# Fitting a nanobody to a VapC toxin

The target is a VapC family toxin from Sphingomonas, the toxic partner in a type II toxin-antitoxin system. The site combines a largely hydrophobic helical surface with two loops, one acidic and one flanked by arginines. Our binder is a nanobody, numbered sequentially along its chain. Every structure here, and every gain or loss, is a computational estimate rather than a measurement.

Target sequence: MIIDTSALVAMFADEPERPRFLLSLSRAQGRLVSAGCWMEFGTVLVRRFGIRTPATVQASFAAALDIQTSPVEERQAAAAALGYATYGRGSGHRACLNFGDCFAYALSKVTGEPLLFKGNDFNHTDLLLAPESAFPR

Starting nanobody: QVQLVESGGGLVQAGGSLRLSCAASGSTSSIRLMGWYRQAPGKQRDFLAVILREIPSIYADSVKGRFTISRDNAKNTAYLQMNSLKVEDTAVYYCAALSRERRGFLYWGQGTQVTVSS

Structure prediction before any mutation:
């Protein structure tokens, strides 16, 4: 299970999607976050929550949910660039991925693991989507 | 709107204990998350602890093992139990709450002074 920044924020901030996302993670054999998404999550903790030492909070959050981070390597960079060319803002595609979305896209693409996210950013991509994130019912 | 009122601050000797309370009123059903922060003289307000439902509470390293956050949902009240207090814990302590009604907005109490004497 690959986790986008949007799902991390939803679970941390106790947004309405949190129970559904926690259930998805409890069923997964692994919980993996791109280092790019992890950095983005840290910036949200600083800006939105006034947490001046976000690494400590992030470490505790990861331990609580059994989340591991993945470094961004060349294979992911290549997948991100191709994903952005196909689905990125200005491509004409309805997915309209931004820069931050590309970290989650690339990791899900290269691993073949389903992506957990909040909102509509990935619904029209070629990714495997976590059932709890796929098109609102 | 949500209003937060802290209480339980005061003067205490090093090694002592205090329990802070934060009573929430108003639109309390919209509160998602409650936490504690502090501001020492001349410093920025800094994170101490946050309650996450169904996930273990998260603490700043400087207070881990000494401070415990808890919440009574029936009373809409958060607590901060502070043990083994140090002079460095001297600060104004603030309760914070996140409401589902306002994205990226924390409600803040007025603060309560904690002073730890050697």
């Amino acid at each position: 299970m690959i986790i986008d920044t949007s799902a991390l924020v939803a679970m941390f901030a106790d947004e309405p999607e949190r129970p559904r996302f926690l259930l998805s993670l409890s069923r997964a054999q692994g919980r993996l976050v791109s280092a790019g998404c992890w950095m983005e999550f840290g910036t949200v903790l600083v800006r939105r929550f006034g947490i001046r030492t976000p690494a400590t909070v992030q470490a505790s959050f990861a331990a609580a949910l059994d989340i591991q981070t993945s470094p961004v390597e060349e294979r992911q960079a290549a997948a991100a660039a191709l994903g952005y060319a196909t689905y990125g803002r200005g491509s004409g595609h309805r997915a309209c991925l931004n820069f931050g979305d590309c970290f989650a896209y690339a990791l899900s693409k290269v691993t073949g693991e389903p992506l957990l996210f909040k909102g509509n950013d990935f619904n029209h991509t070629d990714l495997l989507l976590a059932p709890e994130s796929a098109f609102p019912r | 709107q949500v209003q937060l009122v802290e209480s339980g601050g005061g003067l205490v000797q090093a090694g002592g204990s205090l329990r802070l309370s934060c009573a929430a009123s108003g639109s309390t059903s919209s509160i998602r998350l409650m936490g504690w922060y502090r501001q020492a003289p001349g410093k920025q307000r800094d994170f101490l602890a946050v309650i996450l439902r169904e996930i273990p509470s998260i603490y700043a390293d400087s207070v881990k093992g000494r401070f415990t956050i808890s919440r009574d949902n029936a009373k809409n009240t958060a607590y901060l139990q502070m043990n083994s207090l140090k002079v460095e814990d001297t600060a104004v302590y603030y309760c914070a709450a996140l409401s589902r009604e306002r994205r990226g907005f924390l409600y803040w109490g007025q603060g309560t002074q904690v002073t730890v004497s050697s």

Each step edits the best design so far, called the parent. Edits come in groups, so no outcome can be pinned on one alone.

## The acidic loop and its neighbors

The first step changes arginine 32 to threonine, glutamate 54 to aspartate and isoleucine 58 to threonine. Arg32, in CDR1, lies along the target's Asp14, Glu15 and Pro16, hydrogen bonding to the Asp14 backbone. In CDR2, Glu54 grazes the target's Arg18 and Leu22, while Ile58 rests on its Val57, Ser60 and Phe61. The predicted affinity trails the parent's by a wide margin. The variant cannot be placed reliably, but the threonines plausibly cost both reach and hydrophobic surface.

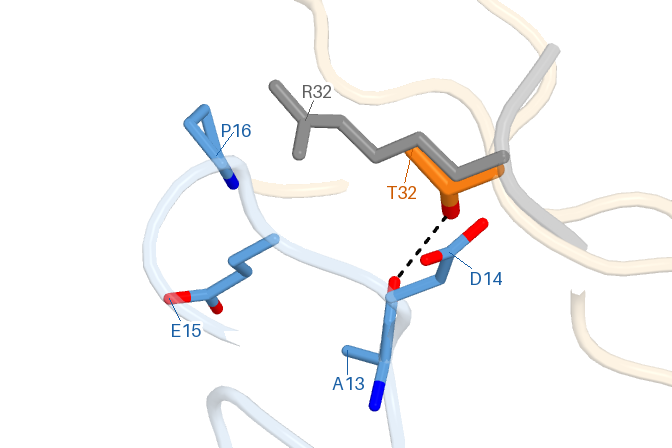
Arginine 32 to threonine beside target Asp14, Glu15 and Pro16, with the old side chain gray, the new one orange and target residues blue. These views use one predicted model apiece and draw its polar contacts as dashes; the text follows the consensus of the predictions, so the two can differ.

Next come arginine 53 to histidine, glycine 104 to leucine and leucine 106 to valine. Arg53 forms a salt bridge with the target's Asp14 and a backbone hydrogen bond to its Arg18. In CDR3, Gly104 brushes the target's Arg48 and Leu106 leans on its Phe49. Of parent and variant, the better predicted binder is the parent. The new pose is uncertain, though a short, mostly neutral histidine is unlikely to keep the salt bridge.

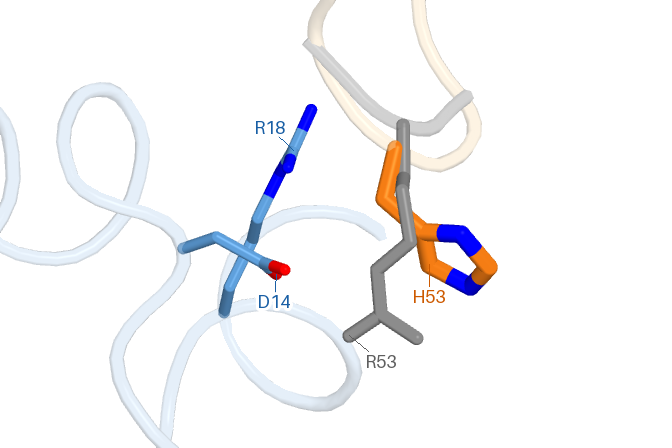
Arginine 53 to histidine, near target Asp14 and Arg18.

The third step pairs arginine 32 to asparagine with isoleucine 55 to glutamate. Arg32 lines the acidic loop, and Ile55 touches the target's Arg18, Leu22 and Leu65. With these edits, predicted affinity falls sharply. No dependable structure emerges. Asparagine may be too short for the loop, and glutamate brings a charge close to two leucines.

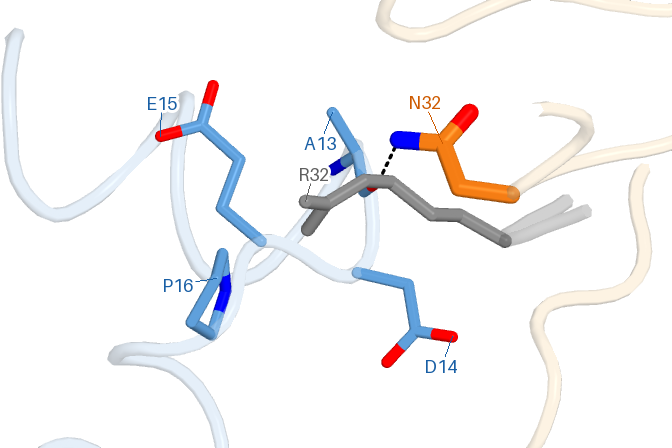
Arginine 32 to asparagine, with target Ala13 through Pro16.

## Around the target's phenylalanines

In CDR3, we now change leucine 98 to histidine and arginine 103 to lysine. Leu98 contacts the target's Ala13 and Phe49, while Arg103 has no lasting partner. Our model suggests that the pair enhances recognition of the target, so this becomes the parent. His98 keeps Phe49 but leaves Ala13, Lys103 stays free, and the binder's Arg32 loses its hydrogen bond to Asp14. A small polar ring may suit a spot near both Phe49 and Arg48, though these contacts do not clearly explain the gain.

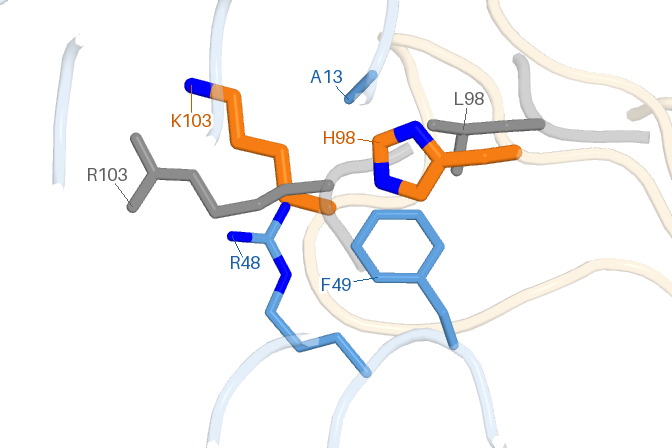
Leucine 98 to histidine and arginine 103 to lysine, with target Ala13, Arg48 and Phe49.

Then come leucine 33 to methionine and valine 50 to glutamate. In this parent, Leu33 nestles among the target's Phe12, Ala13 and Phe49, and Val50 also meets Phe12. With both in place, the binder is predicted to underperform the parent badly. Its placement is unresolved, but burying a carboxylate against a phenyl ring would be costly.

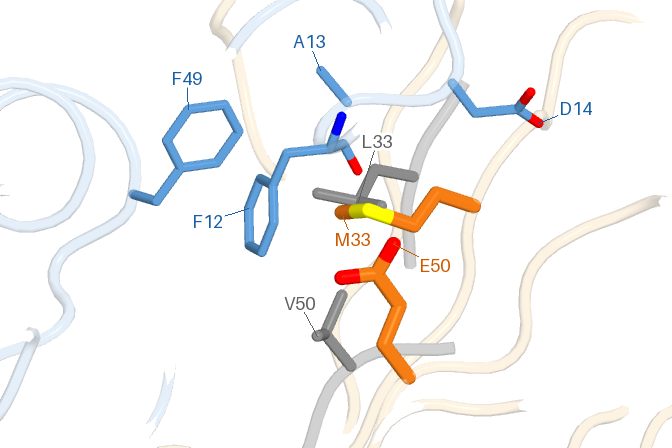
Leucine 33 to methionine and valine 50 to glutamate, with target Phe12, Ala13 and Phe49.

## CDR2 and the helical face

The sixth step makes two conservative edits, isoleucine 55 to leucine and glutamate 101 to aspartate. Ile55 sits against the target's Arg18 and Leu65, and Glu101 makes no stable contact. The computed affinity far exceeds the parent's, and both edits carry forward. Leu55 only skims the target's Arg18, Phe61 and Leu65, and Asp101 stays unengaged. Moving the side chain's branch point might ease the fit, but the contacts leave so large a gain unexplained.

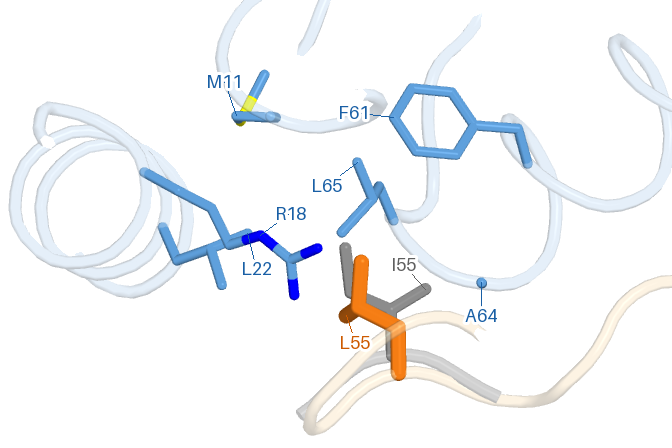
Isoleucine 55 to leucine, among target Arg18, Leu22, Phe61 and Leu65.

Next are arginine 32 to tyrosine, isoleucine 58 to leucine and arginine 100 to asparagine. Arg32 now forms a salt bridge with the target's Asp14, and Ile58 covers its Val57, Ser60 and Phe61. Arg100 hydrogen bonds to the Asp14 backbone and lies over Glu15 and Pro16. Of the two designs, the parent is predicted to bind far better. The variant has no trustworthy pose. Removing both arginines from an acidic loop is a likely cause, and Leu58 may also fit less well.

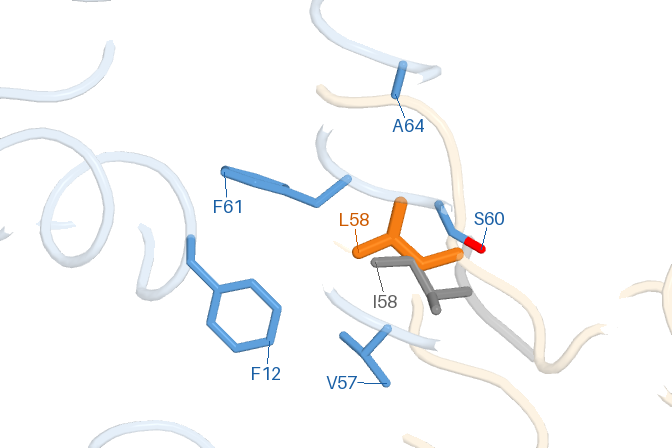
Isoleucine 58 to leucine, facing target Val57, Ser60 and Phe61.

The following step changes arginine 53 to glycine and leucine 55 to lysine. Arg53 bonds through its backbone to the target's Arg18, which Leu55 lightly touches along with Phe61 and Leu65. When both go in, predicted affinity drops steeply. The new contacts are unknown. Glycine may loosen CDR2, and lysine would put a positive charge beside Arg18 and a greasy patch.

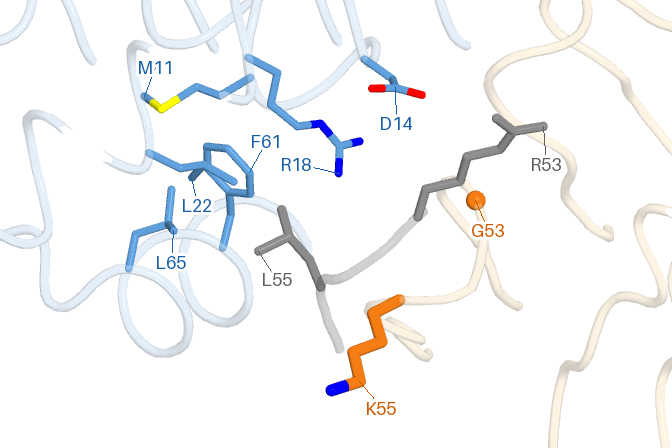
Arginine 53 to glycine and leucine 55 to lysine, laid onto the parent's pose near target Asp14, Arg18, Phe61 and Leu65.

## Between the two target loops

Now we try arginine 32 to proline and arginine 100 to leucine. The first holds the salt bridge to the target's Asp14, and the second bonds to that residue's backbone while covering Glu15 and Pro16. Our model suggests that these edits greatly hinder recognition. Pro32 still touches Asp14, and Leu100 keeps only Pro16. The binder's Arg53 gains contact with Asp14, while its Leu33 slips off Ala13. Hydrophobic contact alone seems a poor substitute when both arginines' polar bonds go.

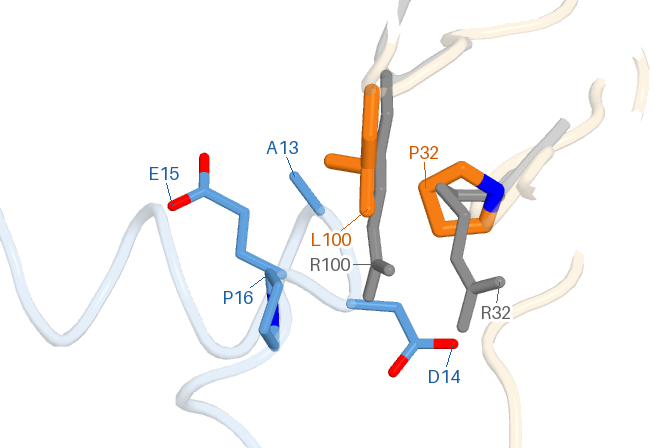
Arginine 32 to proline and arginine 100 to leucine, along target Ala13 through Pro16.

The tenth step brings arginine 53 to tryptophan and histidine 98 to tryptophan. Arg53 has its backbone bond to the target's Arg18, while His98, in this parent, hydrogen bonds to the target's Arg48 and touches Phe49. So edited, the binder is expected to underperform the parent. Trp53 keeps the backbone bond and leans on Asp14, and Trp98 keeps Phe49 but loses Arg48. Extra ring surface apparently does not repay the lost charge and hydrogen bond.

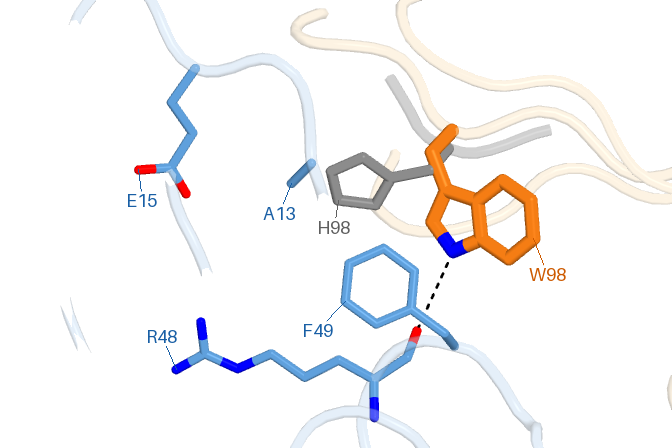
Histidine 98 to tryptophan, near target Arg48 and Phe49.

Next come tyrosine 59 to arginine and leucine 106 to phenylalanine. Tyr59 just reaches the target's Thr56, and Leu106 rests on its Phe49. The modelled affinity lags far behind the parent's. With no reliable pose, the reason is open. Leucine's size may suit Phe49 best, or losing Tyr59 may unsettle the nanobody itself.

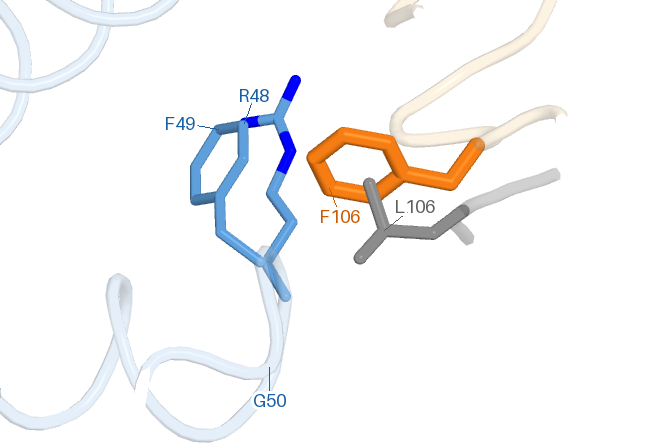
Leucine 106 to phenylalanine, beside target Arg48, Phe49 and Gly50.

## Phe12 and the rim of the site

This step changes leucine 52 to serine and glycine 104 to tryptophan. Leu52 presses against the target's Phe12, and Gly104 grazes its Arg48. The stronger predicted binder is the parent, by far. Ser52 gives up Phe12 for a hydrogen bond to the target's Arg18, while the binder's Arg53 loses its own bond there. Trp104 settles against Arg48. These new contacts probably cannot make up for uncovering Phe12.

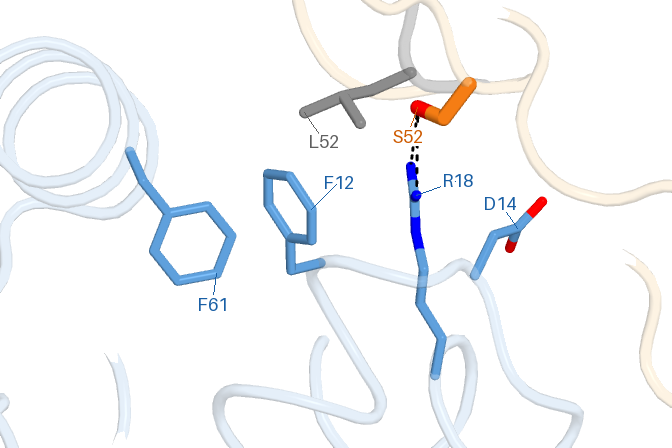
Leucine 52 to serine, with target Phe12, Arg18 and Phe61.

We then change leucine 52 to methionine, arginine 100 to methionine and glycine 104 to aspartate. Leu52 covers the target's Phe12, Arg100 bonds to its Asp14 backbone and spans Glu15 and Pro16, and Gly104 sits lightly by its Arg48. With all three, predicted affinity rises, and the variant becomes the parent. Met52 keeps Phe12, and Met100 keeps Glu15 and Pro16. The binder's Arg32 regains the Asp14 backbone bond that position 100 gives up, and Lys103 adds a backbone bond to the target's Arg48. Flexible methionines may preserve the packing while their neighbors adjust. Asp104 hardly meets Arg48, though its charge could help.

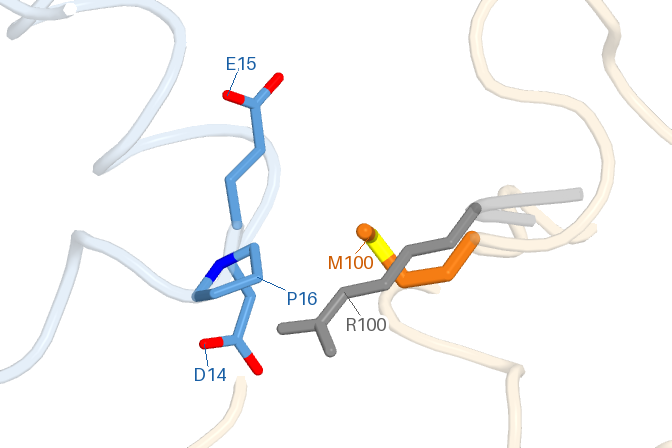
Arginine 100 to methionine, over target Asp14, Glu15 and Pro16.

Next are arginine 32 to phenylalanine and methionine 100 to threonine. Arg32 lies against the target's Asp14 and bonds to its backbone, while Met100 covers Glu15 and Pro16. Our model suggests that the pair severely weakens recognition. The pose is uncertain, but a phenyl ring cannot donate that hydrogen bond, and threonine has little of methionine's reach.

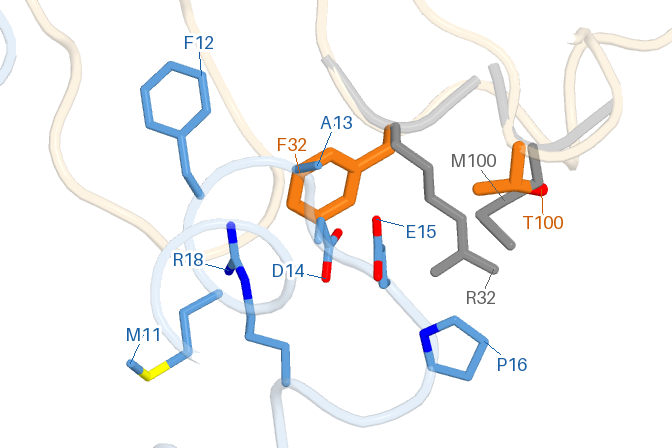
Arginine 32 to phenylalanine and methionine 100 to threonine, laid onto the parent's pose near target Asp14, Glu15 and Pro16.

Another step combines arginine 32 to valine with methionine 52 to isoleucine. Arg32 holds the target's Asp14, and Met52 meets its Phe12. With these in place, the binder is predicted to fall far short of the parent. It cannot be positioned with confidence. Valine offers no polar group to the loop, and isoleucine's early branch may fit Phe12 poorly.

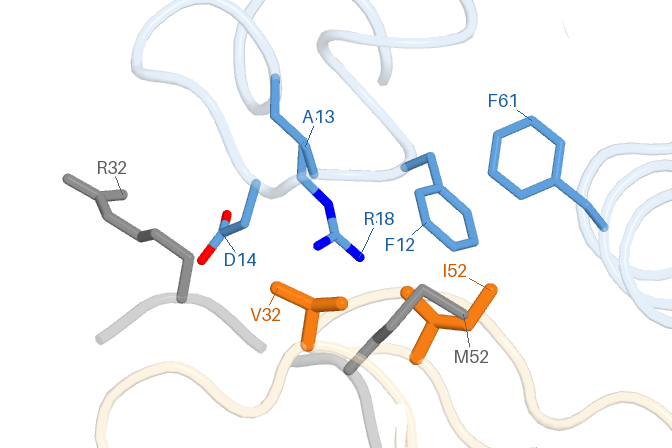
Arginine 32 to valine and methionine 52 to isoleucine, with target Phe12, Asp14 and Phe61.

## The whole interface

The best design comes from step thirteen and is predicted to bind far better than the start, with a confidently modelled interface. It carries Met52, Leu55, His98, Met100, Asp101, Lys103 and Asp104.

Final nanobody: QVQLVESGGGLVQAGGSLRLSCAASGSTSSIRLMGWYRQAPGKQRDFLAVIMRELPSIYADSVKGRFTISRDNAKNTAYLQMNSLKVEDTAVYYCAAHSMDRKDFLYWGQGTQVTVSS

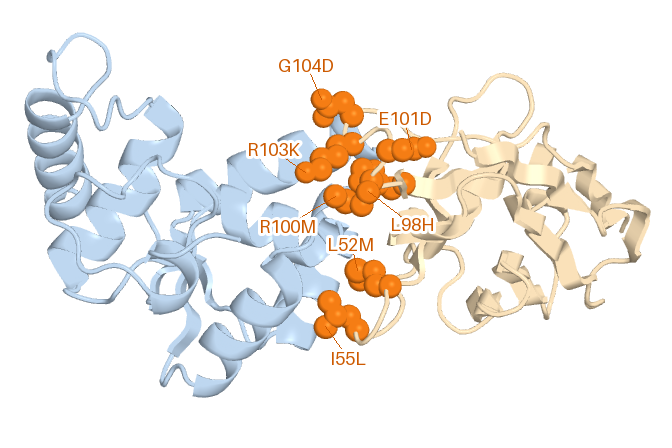
The final complex, with the target pale blue, the binder pale orange and side chains that differ from the start as orange spheres.

At the target's acidic loop, the predictions favor arginines at binder positions 32 and 53, both engaging Asp14. Every variant that replaces either fares worse, though always alongside other edits. Position 100 can shed its charge when a long methionine covers Glu15 and Pro16 and Arg32 remains.

In the middle, they favor medium-sized, mostly hydrophobic side chains. The binder's Leu33, Val50 and Met52 serve the target's Phe12, its His98 and Leu106 serve Phe49, and its Leu55 and Ile58 face the helices. The unedited framework contributes too: Phe47 meets the target's Ile51 and Val57, and Gln44, Arg45 and Asp46 hold the target's Arg52.

The predictions argue against charges at binder positions 50 and 55, small polar residues at 52 and 58, and bulkier rings at 98 and 106. Even near-equivalent swaps deserve care, since they appear in both the largest computed gain and several large losses.